Substitutions in a minibinder against a Halovivax DUF7344 protein

A methionine lay in the middle of the target site, a greasy side chain on a helical surface otherwise rich in histidines and basic residues. The target was a DUF7344 domain-containing protein from Halovivax, possibly a single domain of it, and the binder was a 79-residue miniprotein. All structures and outcomes here were predicted by computer, and none was measured.

Target sequence: MGNGTSVDQVMEALQNGHRRRVLTAIQEDAPLSVADATRSVAGDSDCGEGRAASVRVMLHHAHLPKLEAMDYICWDREDGTISEGPAWNEIAPFVQQGDGIASEPPVDLLGE

Starting binder: SESLEERILRLYREFNGGIEDNLSDEELKDLLYVFYKQFKENGGDKDYLISFAIEDMDYKRNKAERMAEIIAKIAKELQ

Here is the predicted structure of the unmutated complex.
């Protein structure tokens, strides 16, 4: 039952920036809607045309199912809410550490 | 009348997609539309789309390359 198994799964969950932002949002404001998680990942300037919709599809199709399968979150599809999962305490310390790093300019600020 | 998402799905099937086996047509339309928009809005660059698929959608490289190839074919057909 080594730290290696738990650490490996934590590292896999945290290697994607969208998953890190979702986990941070849960830590600050759970329970959240999928729309709230989408806003946290996509940013505040939601024009509603492409960027927020793309983020919603990525969260719904890839990232939320993955975090749910790892037991780090609970996703109630009937309520549309996301909350801390049974294994939340295993990842929570690492979410706190990554929060400051994730605040660096991560998106298209340079390419625009 | 026919939506862009519906046309993209039909072409995906015609080009023997098969990359995502477990999705409903509605889920697949949404997913393909995201890849298509990423491709078109970033200069029609397959390398960009491969990076997007790996980094943002957690695709392995082989799967990302297959998706980018099919999306590029769809975009060319829709020109």
């Amino acid at each position: 039952m080594g730290n290696g198994t738990s650490v490996d799964q934590v590292m896999e969950a945290l290697q994607n920036g969208h998953r890190r932002r979702v986990l941070t949002a849960i830590q600050e404001d759970a329970p959240l809607s999928v729309a709230d998680a989408t806003r946290s990942v996509a940013g505040d300037s939601d024009c509603g045309e492409g960027r927020a919709a793309s983020v919603r599809v990525m969260l719904h199709h890839a990232h939320l199912p993955k975090l749910e399968a790892m037991d780090y979150i609970c996703w109630d599809r009937e309520d549309g809410t996301i909350s801390e999962g049974p294994a939340w305490n295993e990842i929570a310390p690492f979410v706190q550490q990554g929060d400051g790093i994730a605040s660096e300019p991560p998106v298209d600020l340079l390419g625009e | 009348s026919e939506s862009l998402e519906e046309r993209i799905l039909r072409l995906y099937r015609e080009f023997n997609g098969g990359i995502e086996d477990n999705l409903s047509d509605e889920e697949l339309k949404d997913l393909l539309y995201v890849f298509y928009k990423q491709f078109k809005e970033n200069g029609g660059d397959k390398d960009y789309l491969i990076s997007f698929a790996i980094e943002d959608m957690d695709y392995k490289r082989n799967k990302a390359e297959r998706m980018a190839e099919i999306i590029a074919k769809i975009a060319k057909e829709l020109q």

In the starting model, the binder's Phe52 and Met57, on helix 3, rested against that methionine, target Met58. Binder Leu23 and Leu31 leaned on target His61, and binder Val34 on target Ser54 and Val57. Backbone hydrogen bonds joined binder Glu55 to target Asn16 and binder Asp56 to target His63, while binder Asp58 paired with target Arg19 and Lys66. Each round was built on the incumbent, the best design so far, and compared with it.

Round 1 put methionine in place of binder Leu31, and predicted binding was unchanged. The leucine, on helix 2, had rested against target His61, whereas the methionine only grazed target Val57. That packing appeared dispensable in this pose, and the starting design stayed the incumbent.

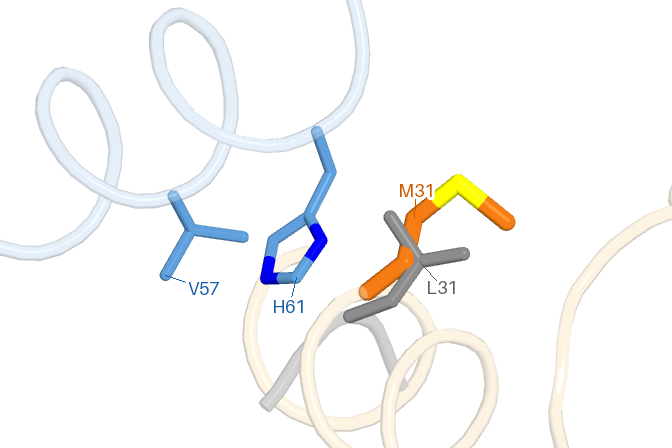
Methionine (orange) in place of binder Leu31 (gray), with target Val57 and His61 (blue). Here and below, any dashes link polar atoms that lie close in one sampled model; the discussion ignores those that don't recur across predictions.

Round 2 combined glutamine in place of Glu20, serine in place of Leu31 and asparagine in place of Asp56. It ranked lower, with no reliable pose. Binder Glu20 had made no lasting contact, but the other substitutions removed a hydrophobic side chain beside target His61 and a negative charge near target His63. Either loss could have mattered.

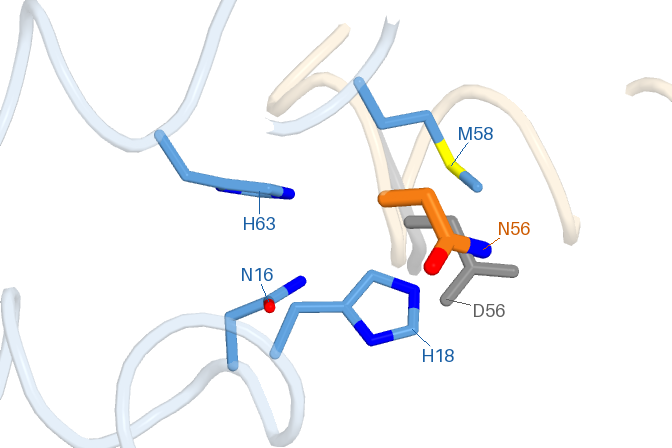
Asparagine in place of binder Asp56, overlaid on the earlier pose, with target Asn16, His18, Met58 and His63.

Arginine in place of binder Glu55, in round 3, left predicted binding unchanged. The backbone hydrogen bond to target Asn16 disappeared, and the arginine found no regular partner. Neither that bond nor the negative charge here seemed essential.

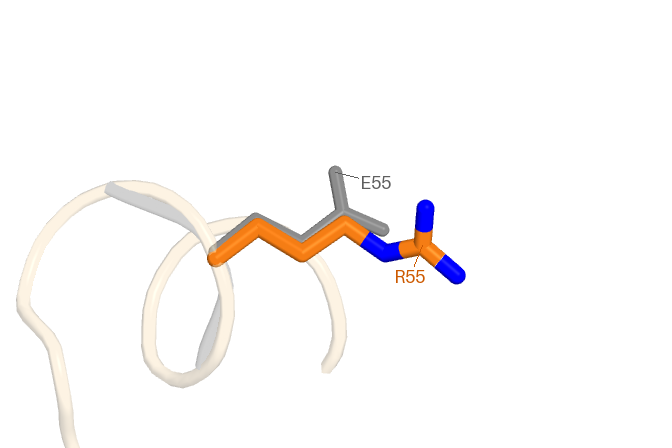
Arginine in place of binder Glu55, with the old binder overlaid on the new pose and no target residue near enough to draw.

Round 4 tried phenylalanine in place of Leu31 with glutamate in place of Asp58, and predicted binding was reduced. The binder could not be placed with confidence. A rigid ring might have crowded target His61, or the longer acid might have disturbed the salt bridges to target Arg19 and Lys66. This round could not separate the two.

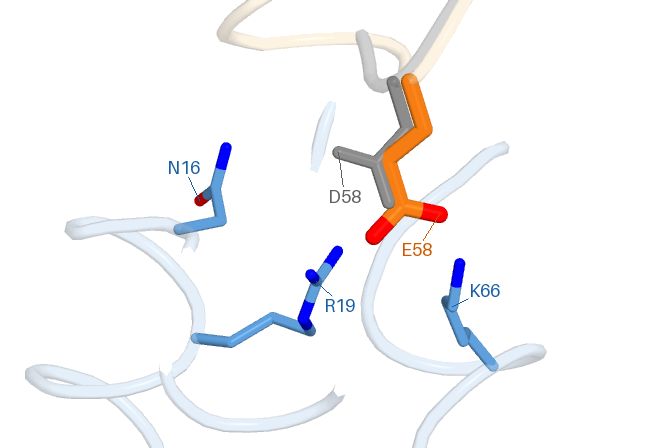
Glutamate in place of binder Asp58, overlaid on the earlier pose, with target Asn16, Arg19 and Lys66.

With arginine in place of Glu20 and serine in place of Asp58, the round 5 design ranked lower. No dependable pose emerged. Binder Glu20 had held no stable contact, whereas Asp58 had engaged target Arg19 and Lys66, whose charges a short, neutral serine could not balance.

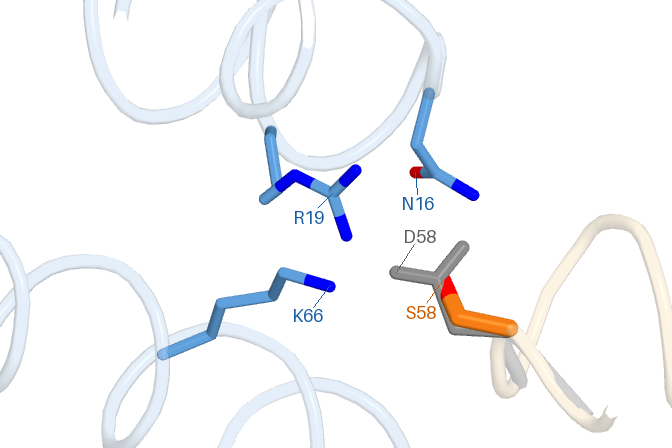
Serine in place of binder Asp58, overlaid on the earlier pose, with target Asn16, Arg19 and Lys66.

Round 6 placed tyrosine in place of binder Phe52 and ranked level with the incumbent. The phenylalanine had lain against target Met58, while the tyrosine merely brushed Met58 and Ser54. The added hydroxyl was tolerated but brought no evident benefit.

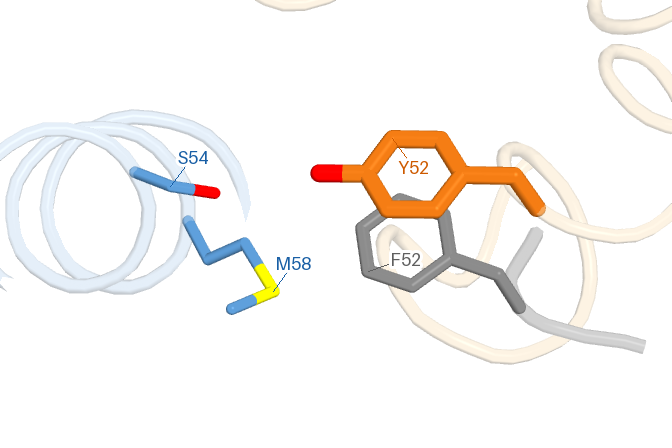
Tyrosine in place of binder Phe52, with target Ser54 and Met58.

In round 7, leucine in place of Phe52 also left predicted binding unchanged. It kept the packing on target Met58, suggesting that an aromatic ring was optional. Elsewhere, binder Gln38 and Asp58 gained hydrogen bonds to target Ser54 and Asn16, respectively, and binder Met57 reached target Ala62. Binder Leu23 and Leu31 left target His61, so gains and losses may have cancelled.

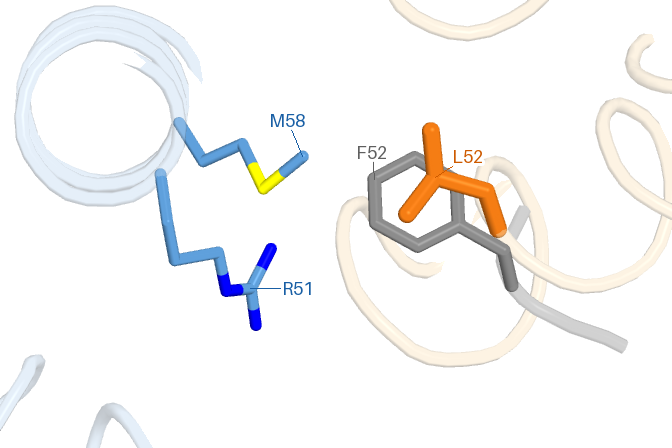
Leucine in place of binder Phe52, with target Arg51 and Met58.

Round 8 tested arginine in place of Glu20 alone, and the ranking held steady. Neither side chain on this binder loop engaged the target consistently. Since this charge reversal was harmless by itself, the serine at position 58 became the likelier cause of the drop in round 5.

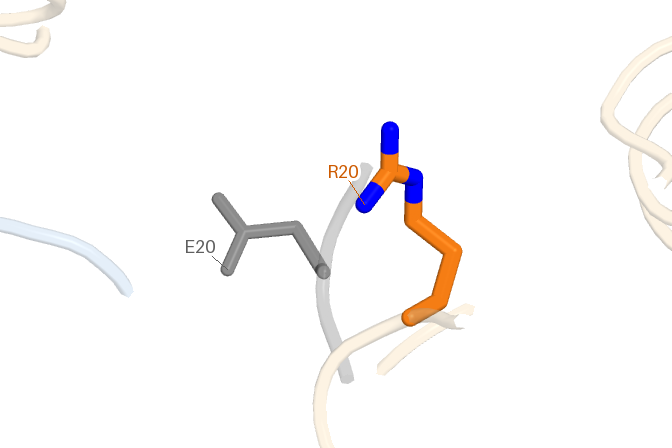
Arginine in place of binder Glu20, with the old binder overlaid on the new pose and no target residue within drawing range.

Round 9 paired isoleucine in place of Val34 with histidine in place of Glu55, and predicted binding was reduced. The model gave no trustworthy pose. Binder Val34 had fitted against target Ser54 and Val57, and Glu55 had bonded to target Asn16. Position 55 had already accepted arginine, which cast some suspicion on the isoleucine, though histidine was never tested alone.

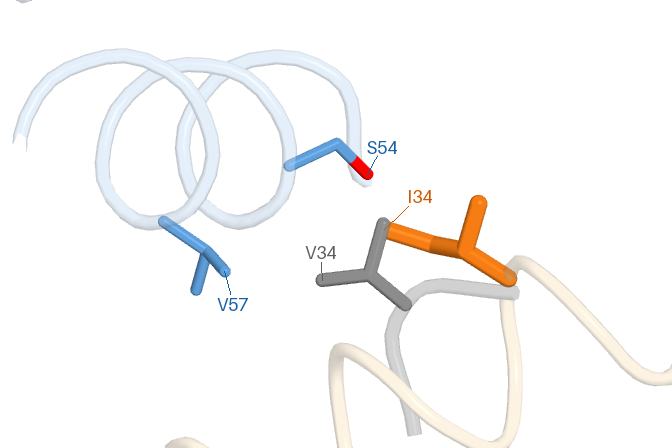
Isoleucine in place of binder Val34, with target Ser54 and Val57.

Tyrosine in place of Asp30 and leucine in place of Val34 ranked lower in round 10. Again the pose was uncertain. Binder Asp30 had just skimmed target Val57, which Val34 also contacted. Two larger side chains a helical turn apart may have been hard to fit there, but neither could be blamed individually.

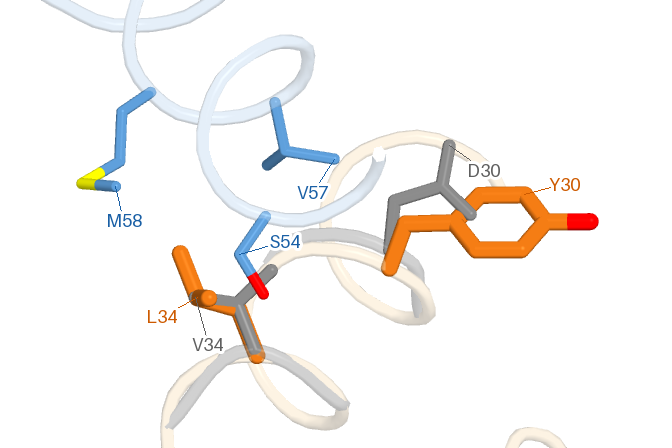
Leucine in place of binder Val34 and tyrosine in place of Asp30, overlaid on the earlier pose, with target Ser54, Val57 and Met58.

Round 11 brought glutamine in place of Val34, tyrosine in place of Phe52 and glutamate in place of Asp56, with predicted binding unchanged. The glutamine kept the packing on target Ser54 and Val57 and added a hydrogen bond to Ser54, so position 34 could accommodate a longer, polar residue. The tyrosine lay on target Met58, and the glutamate reached target His18 while retaining the backbone bond to His63. The extra bonds earned no advantage, and the starting design remained the incumbent.

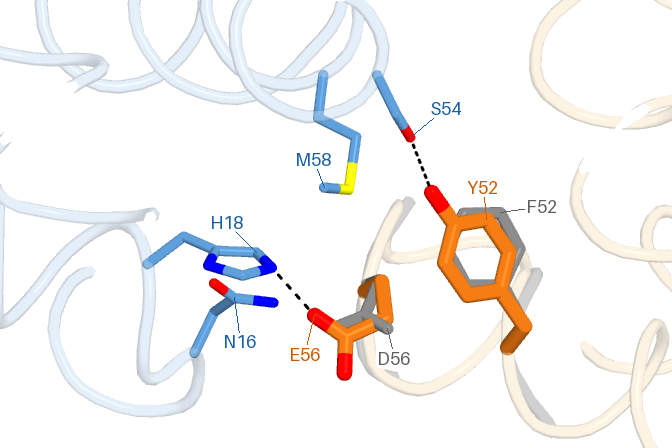
Glutamate in place of binder Asp56 and tyrosine in place of Phe52, with target Asn16, His18, Ser54 and Met58.

Round 12 joined aspartate in place of Val34 to glutamate in place of Asp58, and predicted binding was improved. Where valine had offered only packing, binder Asp34 formed a salt bridge with target Arg51 and a hydrogen bond to Ser54. Binder Glu58 kept the bridges to target Arg19 and Lys66 and also lay against His63. The pose shifted: binder Glu27 met target Val57 and His61, binder Asp30 met target Ala53, and binder Leu31 left His61.

Acids plausibly suited this basic surface, though neither substitution could claim the gain alone. The result also made phenylalanine the stronger suspect in round 4. This design became the incumbent, carrying both substitutions forward.

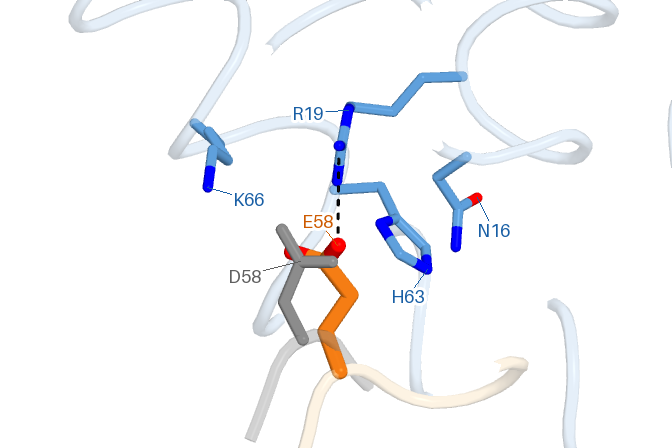
Glutamate in place of binder Asp58, with target Asn16, Arg19, His63 and Lys66.

In round 13, tyrosine in place of binder Glu58 ranked far lower. No convincing pose remained. The glutamate had bridged target Arg19 and Lys66 and rested on His63, and a bulky, uncharged ring could not supply those ion pairs. This single substitution was the clearest evidence that the position needed an acid.

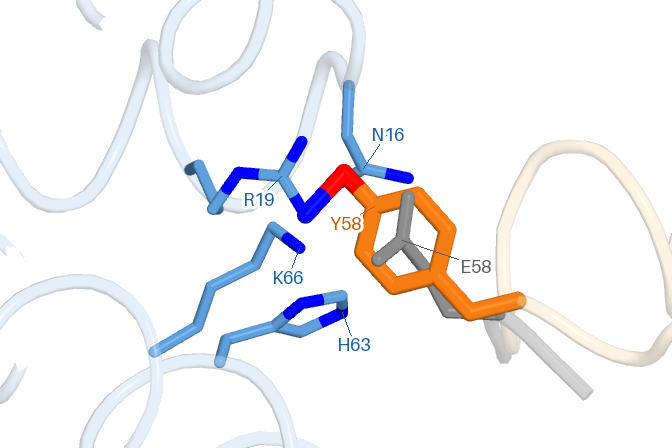
Tyrosine in place of binder Glu58, with target Asn16, Arg19, His63 and Lys66.

Methionine in place of binder Lys29 ranked higher in round 14. Neither residue, on helix 2, made lasting contact with the target, and the only new contact was binder Asp56 settling against target His18. The contacts did not really explain the gain, although shedding a positive charge might have helped near a basic site. Met29 was kept in the new incumbent.

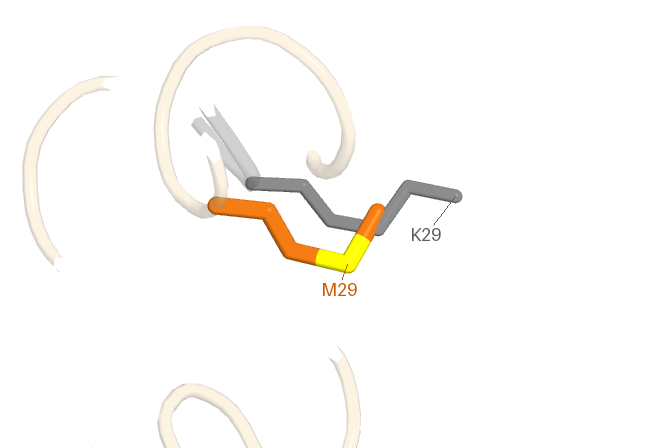
Methionine in place of binder Lys29, with no target residue close enough to show.

Round 15 introduced lysine in place of Glu27, leucine in place of Gln38 and glutamate in place of Asp47. Predicted binding was improved. Binder Gln38 had only grazed target Arg51, but the leucine nestled against target Ala53, Ser54 and Val57, a largely nonpolar patch. The lysine gave up Glu27's packing and hydrogen bond and scarcely reached target His61, while position 47 still had no steady partner.

The pose moved again. Binder Leu31 returned to target His61, Asp34 gained target Arg56 and Val57, and binder Leu23 and Asp30 lost their packing. The leucine offered the readiest explanation but was not tested alone. All three substitutions passed into the new incumbent.

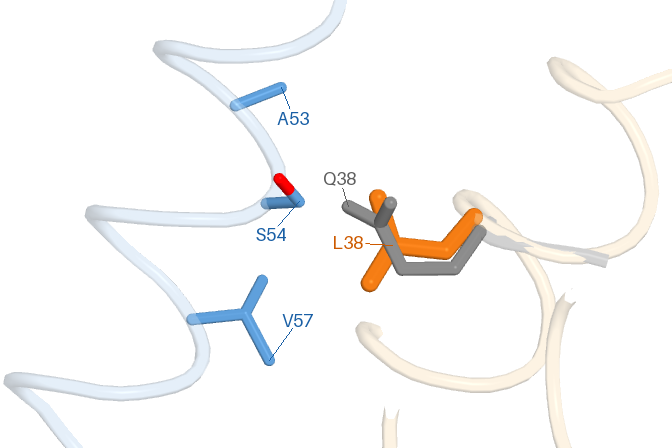
Leucine in place of binder Gln38, with the old binder overlaid on the new pose and target Ala53, Ser54 and Val57.

Round 16 combined glutamate in place of Leu31, histidine in place of Tyr48 and methionine in place of Glu58, and predicted binding was sharply reduced. No credible pose was found. Binder Tyr48 had only brushed target Ser54, but Leu31 had covered target His61, and Glu58 had bonded to target Asn16, Arg19 and Lys66. Losing that acid fitted the earlier pattern, though the other substitutions may have contributed.

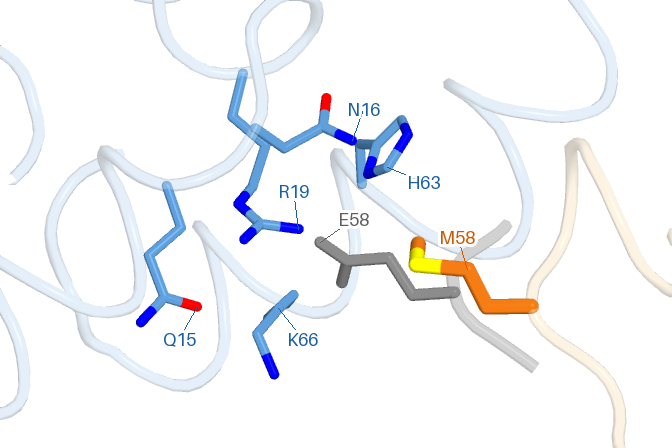
Methionine in place of binder Glu58, with target Gln15, Asn16, Arg19, His63 and Lys66.

The round 15 design was the best overall, ranking far higher than the start, with a confidently predicted interface. It carried Lys27, Met29, Asp34, Leu38, Glu47 and Glu58.

Final binder: SESLEERILRLYREFNGGIEDNLSDEKLMDLLYDFYKLFKENGGDKEYLISFAIEDMEYKRNKAERMAEIIAKIAKELQ

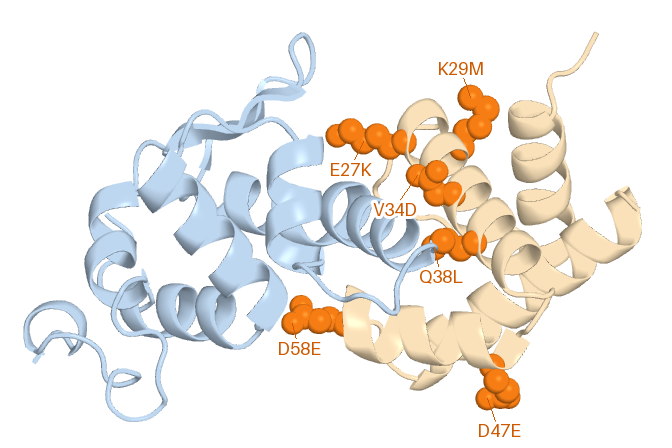
The whole final complex, with the target pale blue, the binder pale orange and side chains that differ from the start as orange spheres.

Overall, the predictions favored a hydrophobic center flanked by acids. The best-supported requirement was a carboxylate at binder position 58, facing target Arg19 and Lys66. In the final model, binder Asp34 also paired with target Arg56 and hydrogen-bonded to His61, while binder Asp56 paired with target Arg51 and bonded to His18 and His63. Between them, binder Leu38, Phe52 and Met57 covered the target's helical face from Ala53 to Ala62, including Val57 and Met58, and binder Leu31 rested on His61.

The models accepted leucine or tyrosine at binder position 52, methionine at 31, and arginine at 20 or 55. They argued most strongly against an uncharged residue at 58. More tentatively, since these came only in combinations, they disfavored polar or aromatic residues at 31 and larger, purely hydrophobic ones at 34.